# Designing a minibinder against a Sphingopyxis witflariensis endonuclease

The target is an endonuclease from Sphingopyxis witflariensis.

Target sequence: MREERQPAVYMMSNRKDGVLYVGVTSDLIARAWQHRQKQHGFSARYRCDKLVWFELHGDMHSAITREKQIKAGSRAKKVALIEVENPEWRDLYPELTGG

Starting minibinder: QPPREIITVTVDGREREFPVPRGGMLALFQLLVSMTADEARAFMKLLAARHRNIRFSERGNRAVLIITRRGLRFRVTVEEDPATGRVTRTSRPV

The predicted pose of the binder on its target:
């Protein structure tokens, strides 16, 4: 069975003003879930389990182009993307899934 | 459970019915990707007209929804490149 593709660019973090991981994926729900599952056990302060920003794309070319733009930018530019609408760096996974 | 909201879109004399998703932003985005660009623009206009938390705008080949929920805002964009006919669709928090 072919897995459904959903191109997306995203940022994960461990806390407000914390570490940032930028990625691109064809399946954001599965990818974000993997980040959340890998973070069991040790220090909560280092768990990079919050989906703090995302951008859904209709195709991988536009997602990859956007990821390159974001990765080339400064931390301040990444933080600005997050804080326009998510100043508290809330986990956005429920808004993505409707949960 | 309340009845599913259905939006009927007419493009080039053809009618298509689209149930409005009950899920989050992913379900809405996937529905929009399943449409032609003309259907998606018409659907976006109708959706915004029915929901006060949704605003629609367009300029040229670009149509945009702004959806406000639970204190968050999301932008959905449908844009057609007039040179190639390529259609891009994106959705992100704003």
């Amino acid at each position: 069975m072919r897995e459904e593709r959903q191109p997306a660019v995203y940022m994960m973090s461990n806390r407000k003003d914390g570490v940032l991981y930028v990625g691109v994926t064809s399946d954001l729900i599965a990818r974000a879930w993997q980040h959340r599952q890998k973070q069991h056990g040790f220090s909560a302060r280092y768990r990079c389990d919050k989906l703090v920003w995302f951008e859904l794309h209709g195709d991988m070319h536009s997602a990859i182009t956007r990821e390159k733009q974001i990765k080339a930018g400064s931390r301040a530019k990444k933080v600005a993307l997050i804080e326009v609408e998510n100043p508290e760096w809330r986990d956005l996974y429920p808004e993505l899934t409707g949960g | 459970q309340p009845p599913r909201e259905i939006i009927t879109v007419t493009v080039d004399g053809r009618e298509r019915e689209f149930p409005v998703p009950r899920g989050g932003m992913l379900a809405l985005f996937q529905l929009l990707v399943s449409m032609t660009a003309d259907e998606a623009r018409a659907f976006m206009k109708l959706l915004a007209a029915r929901h006060r938390n949704i605003r629609f705008s367009e300029r040229g080949n670009r149509a945009v929804l702004i959806i406000t929920r639970r204190g968050l805002r999301f932008r959905v964009t449908v844009e057609e490149d007039p040179a190639t006919g390529r259609v891009t669709r994106t959705s992100r928090p704003v």

All structures and binding outcomes here are computed, not measured.

## Step 1: F29R and V94I

Binder Phe29, in helix 1, rests against target Gln6, Leu56, His57 and Gly58, while the terminal Val94 touches target Glu85. The short version: likely much worse binding. No reliable complex emerges, perhaps because arginine brings a charge where the ring packed.

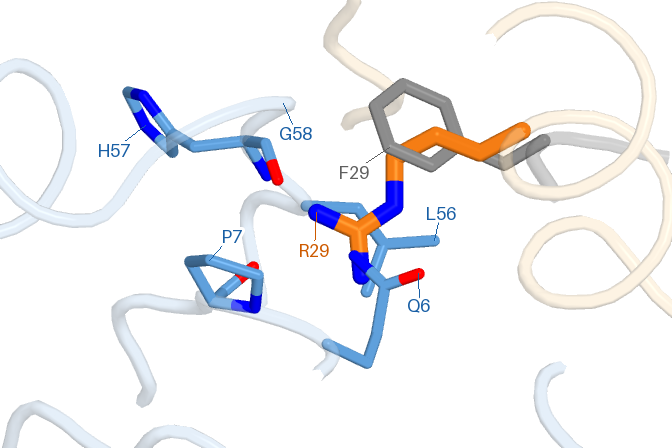
F29R laid onto the earlier pose near target Gln6, Leu56 and His57, with the old side chain gray, the new one orange and target residues blue. Each close-up shows one of several predicted models, with close polar atoms joined by dashes; only those that persist from model to model count as bonds in the text.

## Step 2: F29D and Q30A

Binder Phe29 changes along with Gln30, which grazes target Glu4 and Gln6. Binding is expected to fall sharply relative to the starting design. The pose is again uncertain, and a short, charged aspartate probably cannot replace the ring's packing.

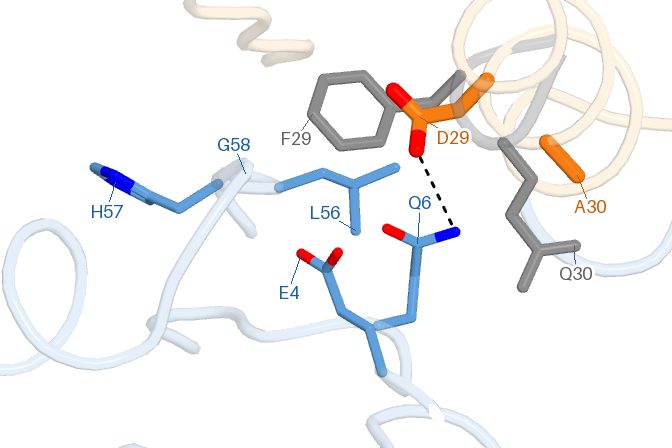
F29D and Q30A near target Glu4, Gln6, Leu56 and His57.

## Step 3: F29Y and T90R

These replacements affect binder Phe29 and Thr90, which lies on target His57 from strand 6. The modelled variant seems a weaker binder, with no dependable pose. Even an added hydroxyl may be unwelcome at 29, although the long Arg90 could be responsible.

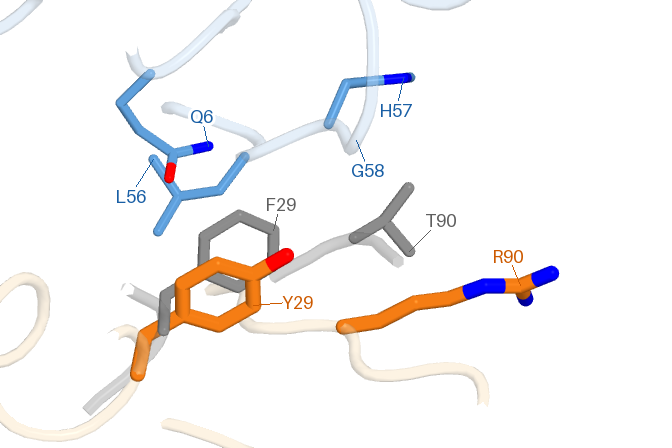
F29Y and T90R near target Gln6, Leu56 and His57.

## Step 4: L26A and T90V

Binder Leu26, in helix 1, contacts target Gln6, Ile29 and Leu96, and binder Thr90 contacts target His57. Judged against the start, the pair confers greatly improved predicted binding and becomes the working design.

Ala26 keeps target Ile29 and Leu96, including a backbone hydrogen bond to the latter, and Val90 meets target Glu55. Binder Ala26 and Phe29 no longer pack on target Gln6, and binder Arg70 loses its salt bridge to target Glu95. A smaller residue at 26 may let the helix settle better.

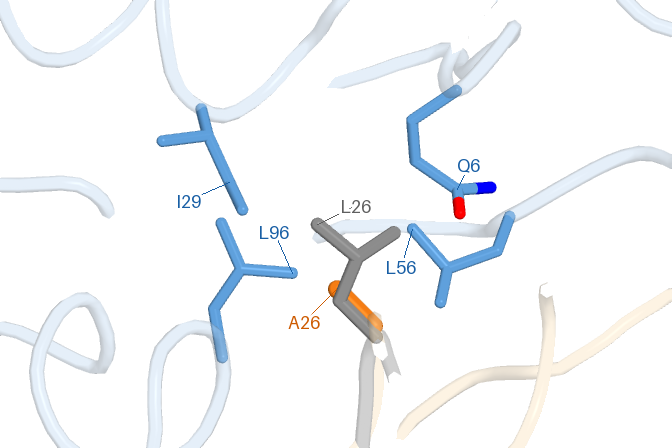
L26A near target Gln6, Ile29 and Leu96.

## Step 5: G24Y and R89L

Binder Gly24, just before helix 1, skims target residues 95 to 98. Binder Arg89, in strand 6, shares a backbone hydrogen bond with target Gly58. Carrying both replacements, the binder is predicted to be severely impaired. No convincing pose forms, possibly because tyrosine crowds a turn suited to glycine.

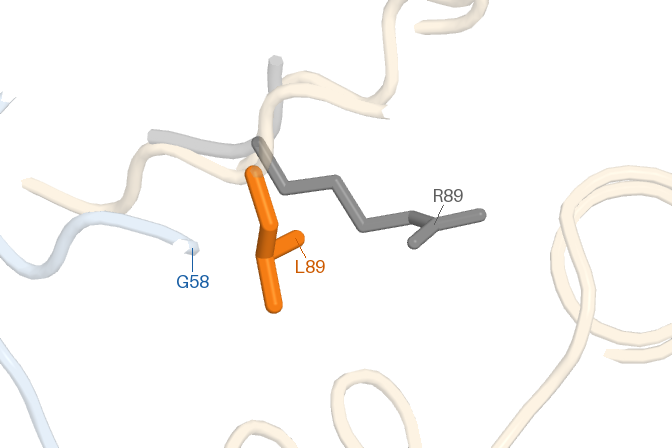
R89L beside target Gly58.

## Step 6: G24D and A26S

Binder Gly24 borders the target's tail, and Ala26 sits on target Ile29 and Leu96. In short, binding is likely much worse.

Asp24 touches target Gly98, while Ser26 hydrogen-bonds to target Gln6 but leaves Ile29. Binder Arg69 gains a salt bridge to target Glu95, and binder Met25 loses its backbone bond to target Leu96. The new polar contacts apparently cannot make up for a disturbed fit.

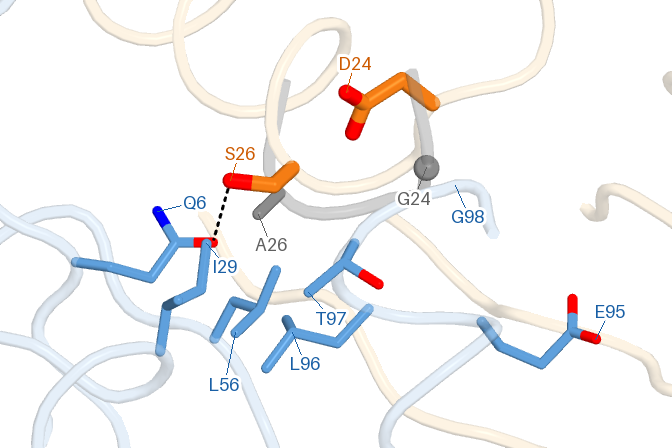
A26S and G24D near target Gln6, Ile29, Leu96 and Gly98.

## Step 7: R70Q and S91L

Binder Arg70, in a loop, now only brushes target Arg90 and Glu95. Binder Ser91, in strand 6, lies against target Leu56 and bonds to its backbone. Binding is expected to increase, and this variant becomes the working design.

Gln70 stays peripheral. Leu91 keeps the backbone bond and packs on both target Phe54 and Leu56, plausibly covering nonpolar surface that serine could not reach.

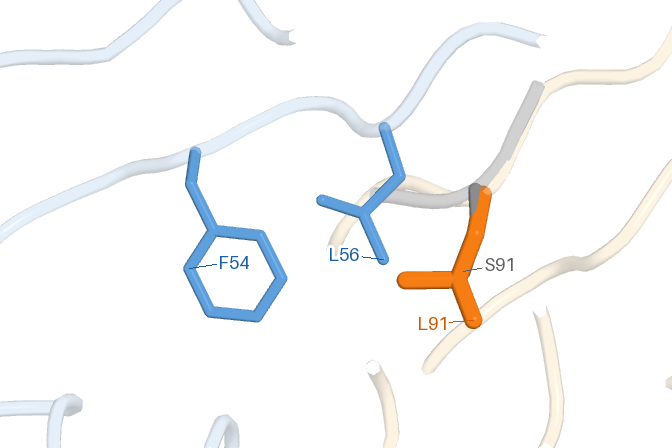
S91L beside target Phe54 and Leu56.

## Step 8: Q30D and L46K

Binder Gln30 hydrogen-bonds to the backbone of target Arg5, while Leu46, in helix 2, has no lasting target contact. The modelled variant seems no different as a binder and is set aside. Asp30 bonds to target Gln6 instead, apparently an even trade. Binder Ala26 also touches that glutamine, and Lys46 remains uninvolved.

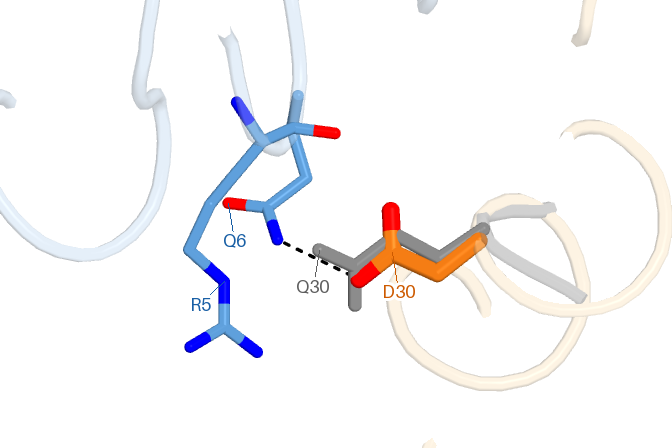
Q30D beside target Arg5 and Gln6.

## Step 9: R86K and L91F

Binder Arg86, in strand 6, forms a salt bridge with target Asp59, and Leu91 covers target Phe54 and Leu56. Against the working design, the pair confers greatly diminished predicted binding.

Lys86 loses the bridge and merely grazes target His61. Phe91 keeps leucine's partners, but binder Pro93 leaves target Trp53, suggesting that the larger ring displaces the strand's end.

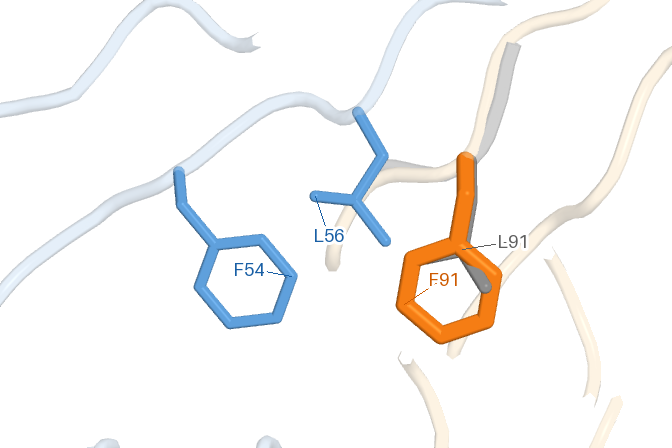
L91F beside target Phe54 and Leu56.

## Step 10: R69S and R86E

Binder Arg69, in strand 4, lightly touches target Glu95, and Arg86 pairs with target Asp59. With these replacements, predicted binding is about unchanged, so the working design stands. Neither new residue holds a target contact. The Asp59 bridge thus seems dispensable, which points toward Phe91 as the trouble in step 9.

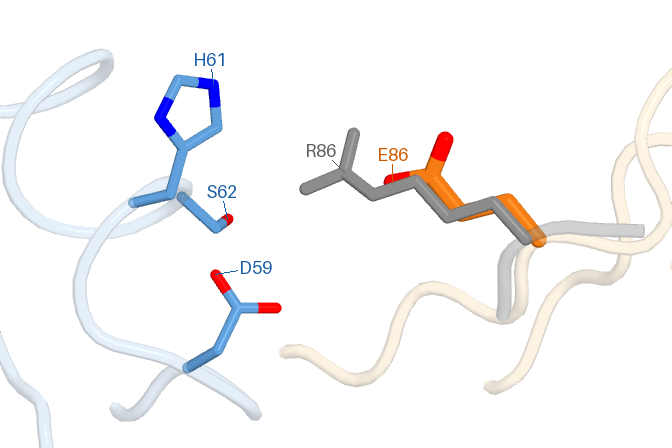
R86E near target Asp59, His61 and Ser62.

## Step 11: Q30D and E58A

Binder Gln30 bonds to target Arg5, while binder Glu58, in strand 3, has no regular target partner. The short version: likely no change in binding, and neither replacement is kept. Asp30 again switches to target Gln6, and Ala58 stays out of contact.

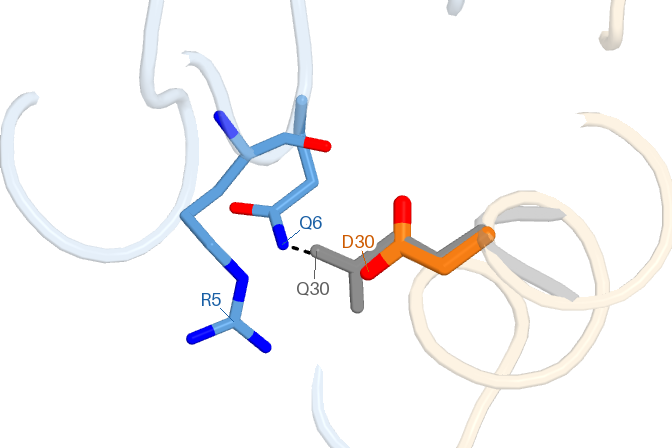
Q30D near target Arg5 and Gln6.

## Step 12: Q30D and R89Y

Binder Gln30 and Arg89 bond to the backbones of target Arg5 and Gly58, respectively. Binding is expected to stay level with the working design, which is retained.

Asp30 contacts target Gln6 and adds a salt bridge to target Arg5, without evident benefit. Tyr89 preserves the backbone bond. This tolerance at 89 makes Tyr24 the likelier cause in step 5.

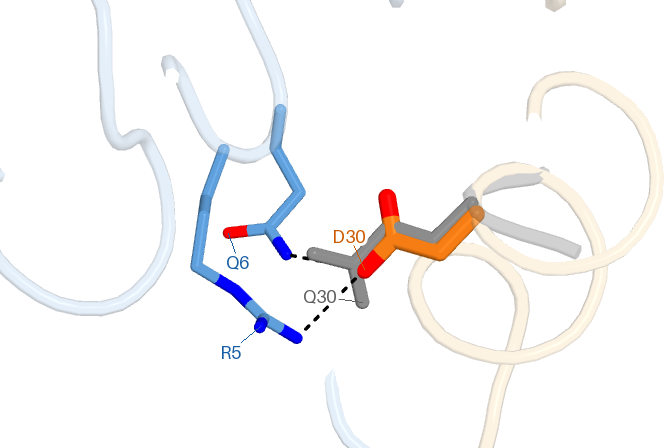
Q30D with target Arg5 and Gln6.

## Step 13: R73A and L91I

Binder Arg73, in strand 5, packs against target Glu85 and hydrogen-bonds to it through the backbone. Binder Leu91 spans target Phe54 and Leu56. The modelled variant appears to bind more weakly.

Ala73 keeps only the hydrogen bond. Ile91 misses target Phe54, which binder Met25 now touches, and binder Val90 leaves target Glu55. Isoleucine's branching near the backbone may fit poorly, though the lost packing at 73 could also matter.

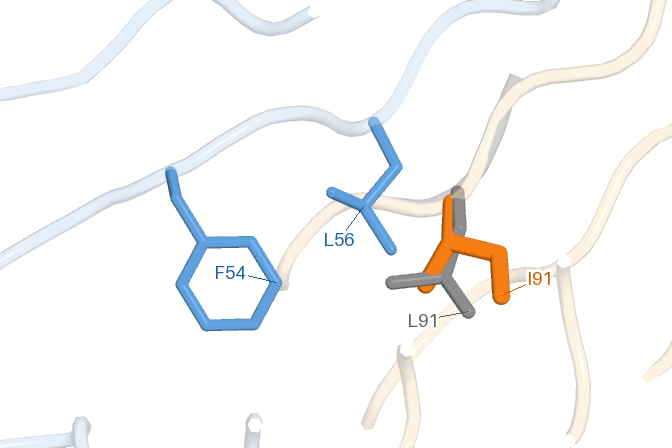
L91I beside target Phe54 and Leu56.

## Step 14: F74M and V90I

Binder Phe74, in strand 5, contacts target Phe54 and Glu95, and Val90 contacts target Glu55 and His57. The pair confers no clear change in predicted binding and is not adopted.

Met74 holds target Phe54 only, and Ile90 keeps both partners. Nearby contacts shift, including loss of the backbone bond from binder Gly24 to target Thr97. Similar nonpolar side chains seem to serve at both positions.

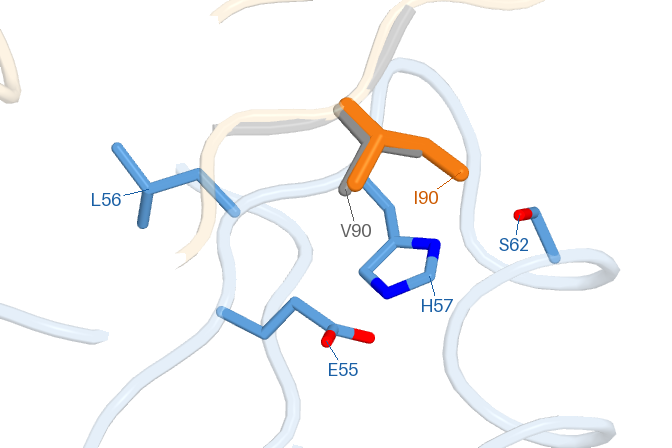
V90I near target Glu55 and His57.

## Step 15: Q70R and V90T

These replacements restore starting residues at binder Gln70, which skims target Arg90 and Glu95, and Val90, which touches target Glu55 and His57. Carrying them, the binder is essentially unchanged in predicted binding, and the working design stays.

Arg70 regains its bridge to target Glu95, and Thr90 touches only target His57. Unless these effects cancel, the earlier gains probably come mainly from Ala26 and Leu91.

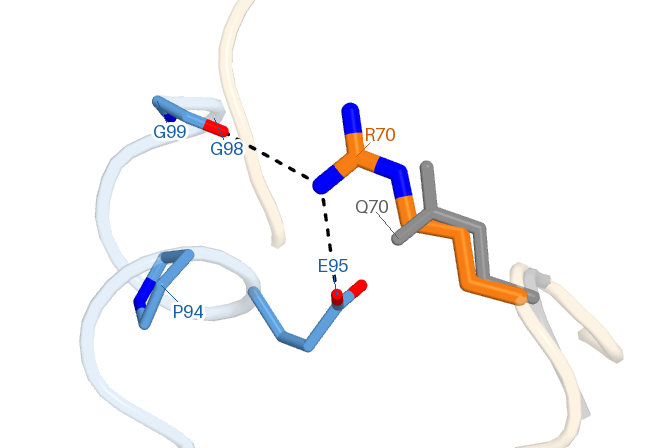
Q70R near target Glu95.

## Step 16: A26D and L91P

Binder Ala26 and Leu91 both combine nonpolar packing with backbone bonds, to target Leu96 and Leu56 respectively. In brief, binding is likely far worse. No trustworthy pose results. Aspartate would put charge against nonpolar residues, and proline lacks the amide hydrogen used in strand pairing, so either could be responsible.

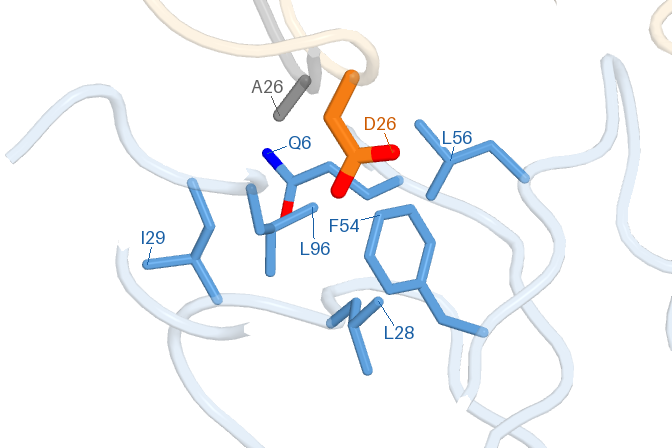
A26D laid onto the earlier pose near target Gln6, Ile29 and Leu96.

## Step 17: M25L and V90T

Binder Met25 opens helix 1 with backbone bonds to target Glu95 and Leu96, while Val90 lies on target Glu55 and His57. Binding is expected to remain level, and the working design is kept.

Leu25 preserves both bonds and packs on target Glu95, which also gains a bridge from binder Arg69. Thr90 again loses target Glu55. The backbone seems to be what counts at 25.

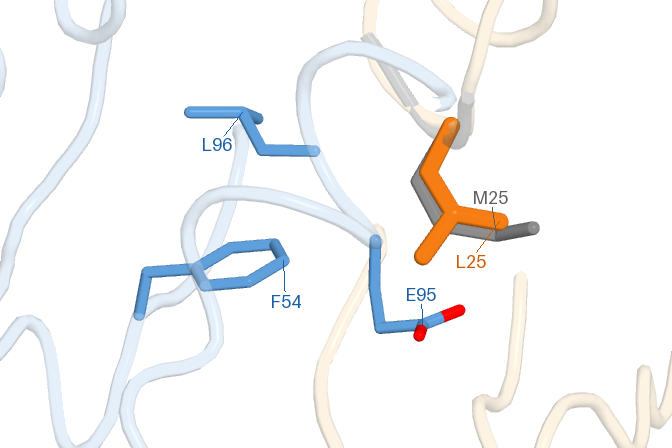
M25L near target Phe54, Glu95 and Leu96.

## Step 18: F74H and P93N

Binder Phe74 rests on target Phe54 and Glu95, and Pro93, ending strand 6, on target Trp53. The modelled variant seems a weaker binder and is dropped.

His74 hardly reaches either partner, Asn93 moves to target Leu92, and binder Arg73 loses its bond to target Glu85. Polar replacements probably loosen this aromatic patch, though their separate effects are unresolved.

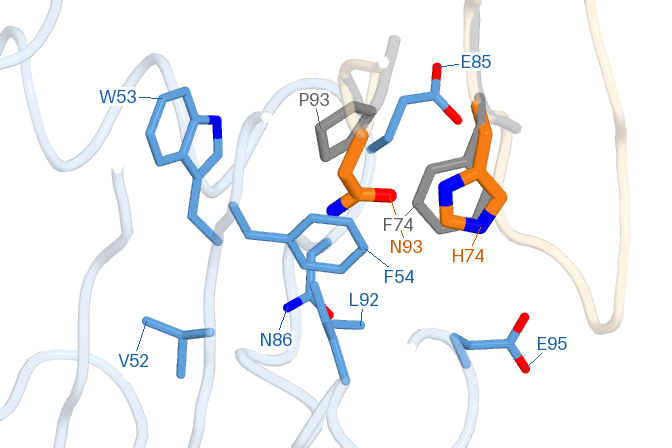
P93N and F74H near target Trp53, Phe54, Leu92 and Glu95.

## The final design

The best design comes from step 7 and carries L26A, R70Q, T90V and S91L. It is predicted to bind far better than the start, with a confidently modelled interface.

Final sequence: QPPREIITVTVDGREREFPVPRGGMAALFQLLVSMTADEARAFMKLLAARHRNIRFSERGNRAVLIITRQGLRFRVTVEEDPATGRVTRVLRPV

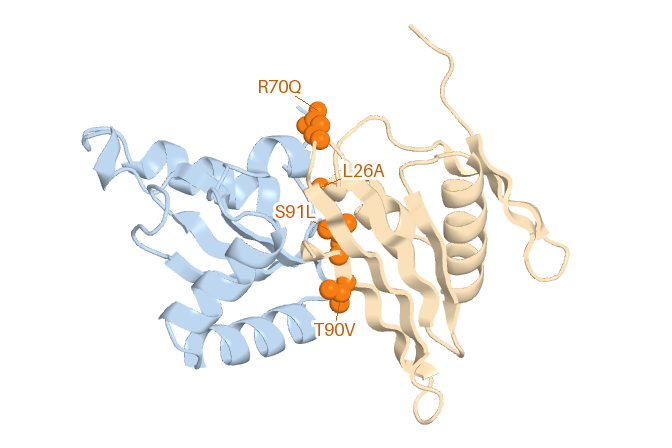
The final complex, with the target pale blue, the binder pale orange and side chains that differ from the start as orange spheres.

## What this target wants

The predictions favor two backbone anchors: binder residues 24 to 26 against target Glu95 to Thr97, and binder residues 89 and 91 against target Gly58 and Leu56.

Around these, they favor closely fitted nonpolar side chains. On the binder, that means alanine at 26 against target Ile29 and Leu96, phenylalanine at 29 over target Leu56 to Gly58, and leucine at 91 across target Phe54 and Leu56. Phenylalanine or methionine suits 74, and Gly24 and Pro93 are best retained. Binder positions 30, 70, 86 and 90 allow some variation, and the salt bridges gained or lost at the edges appear to matter little.

The predictions argue against larger residues at binder position 24, polar or charged ones at 26, 29 and 74, and phenylalanine, isoleucine or proline at 91. Each of these cautions is an inference from paired replacements.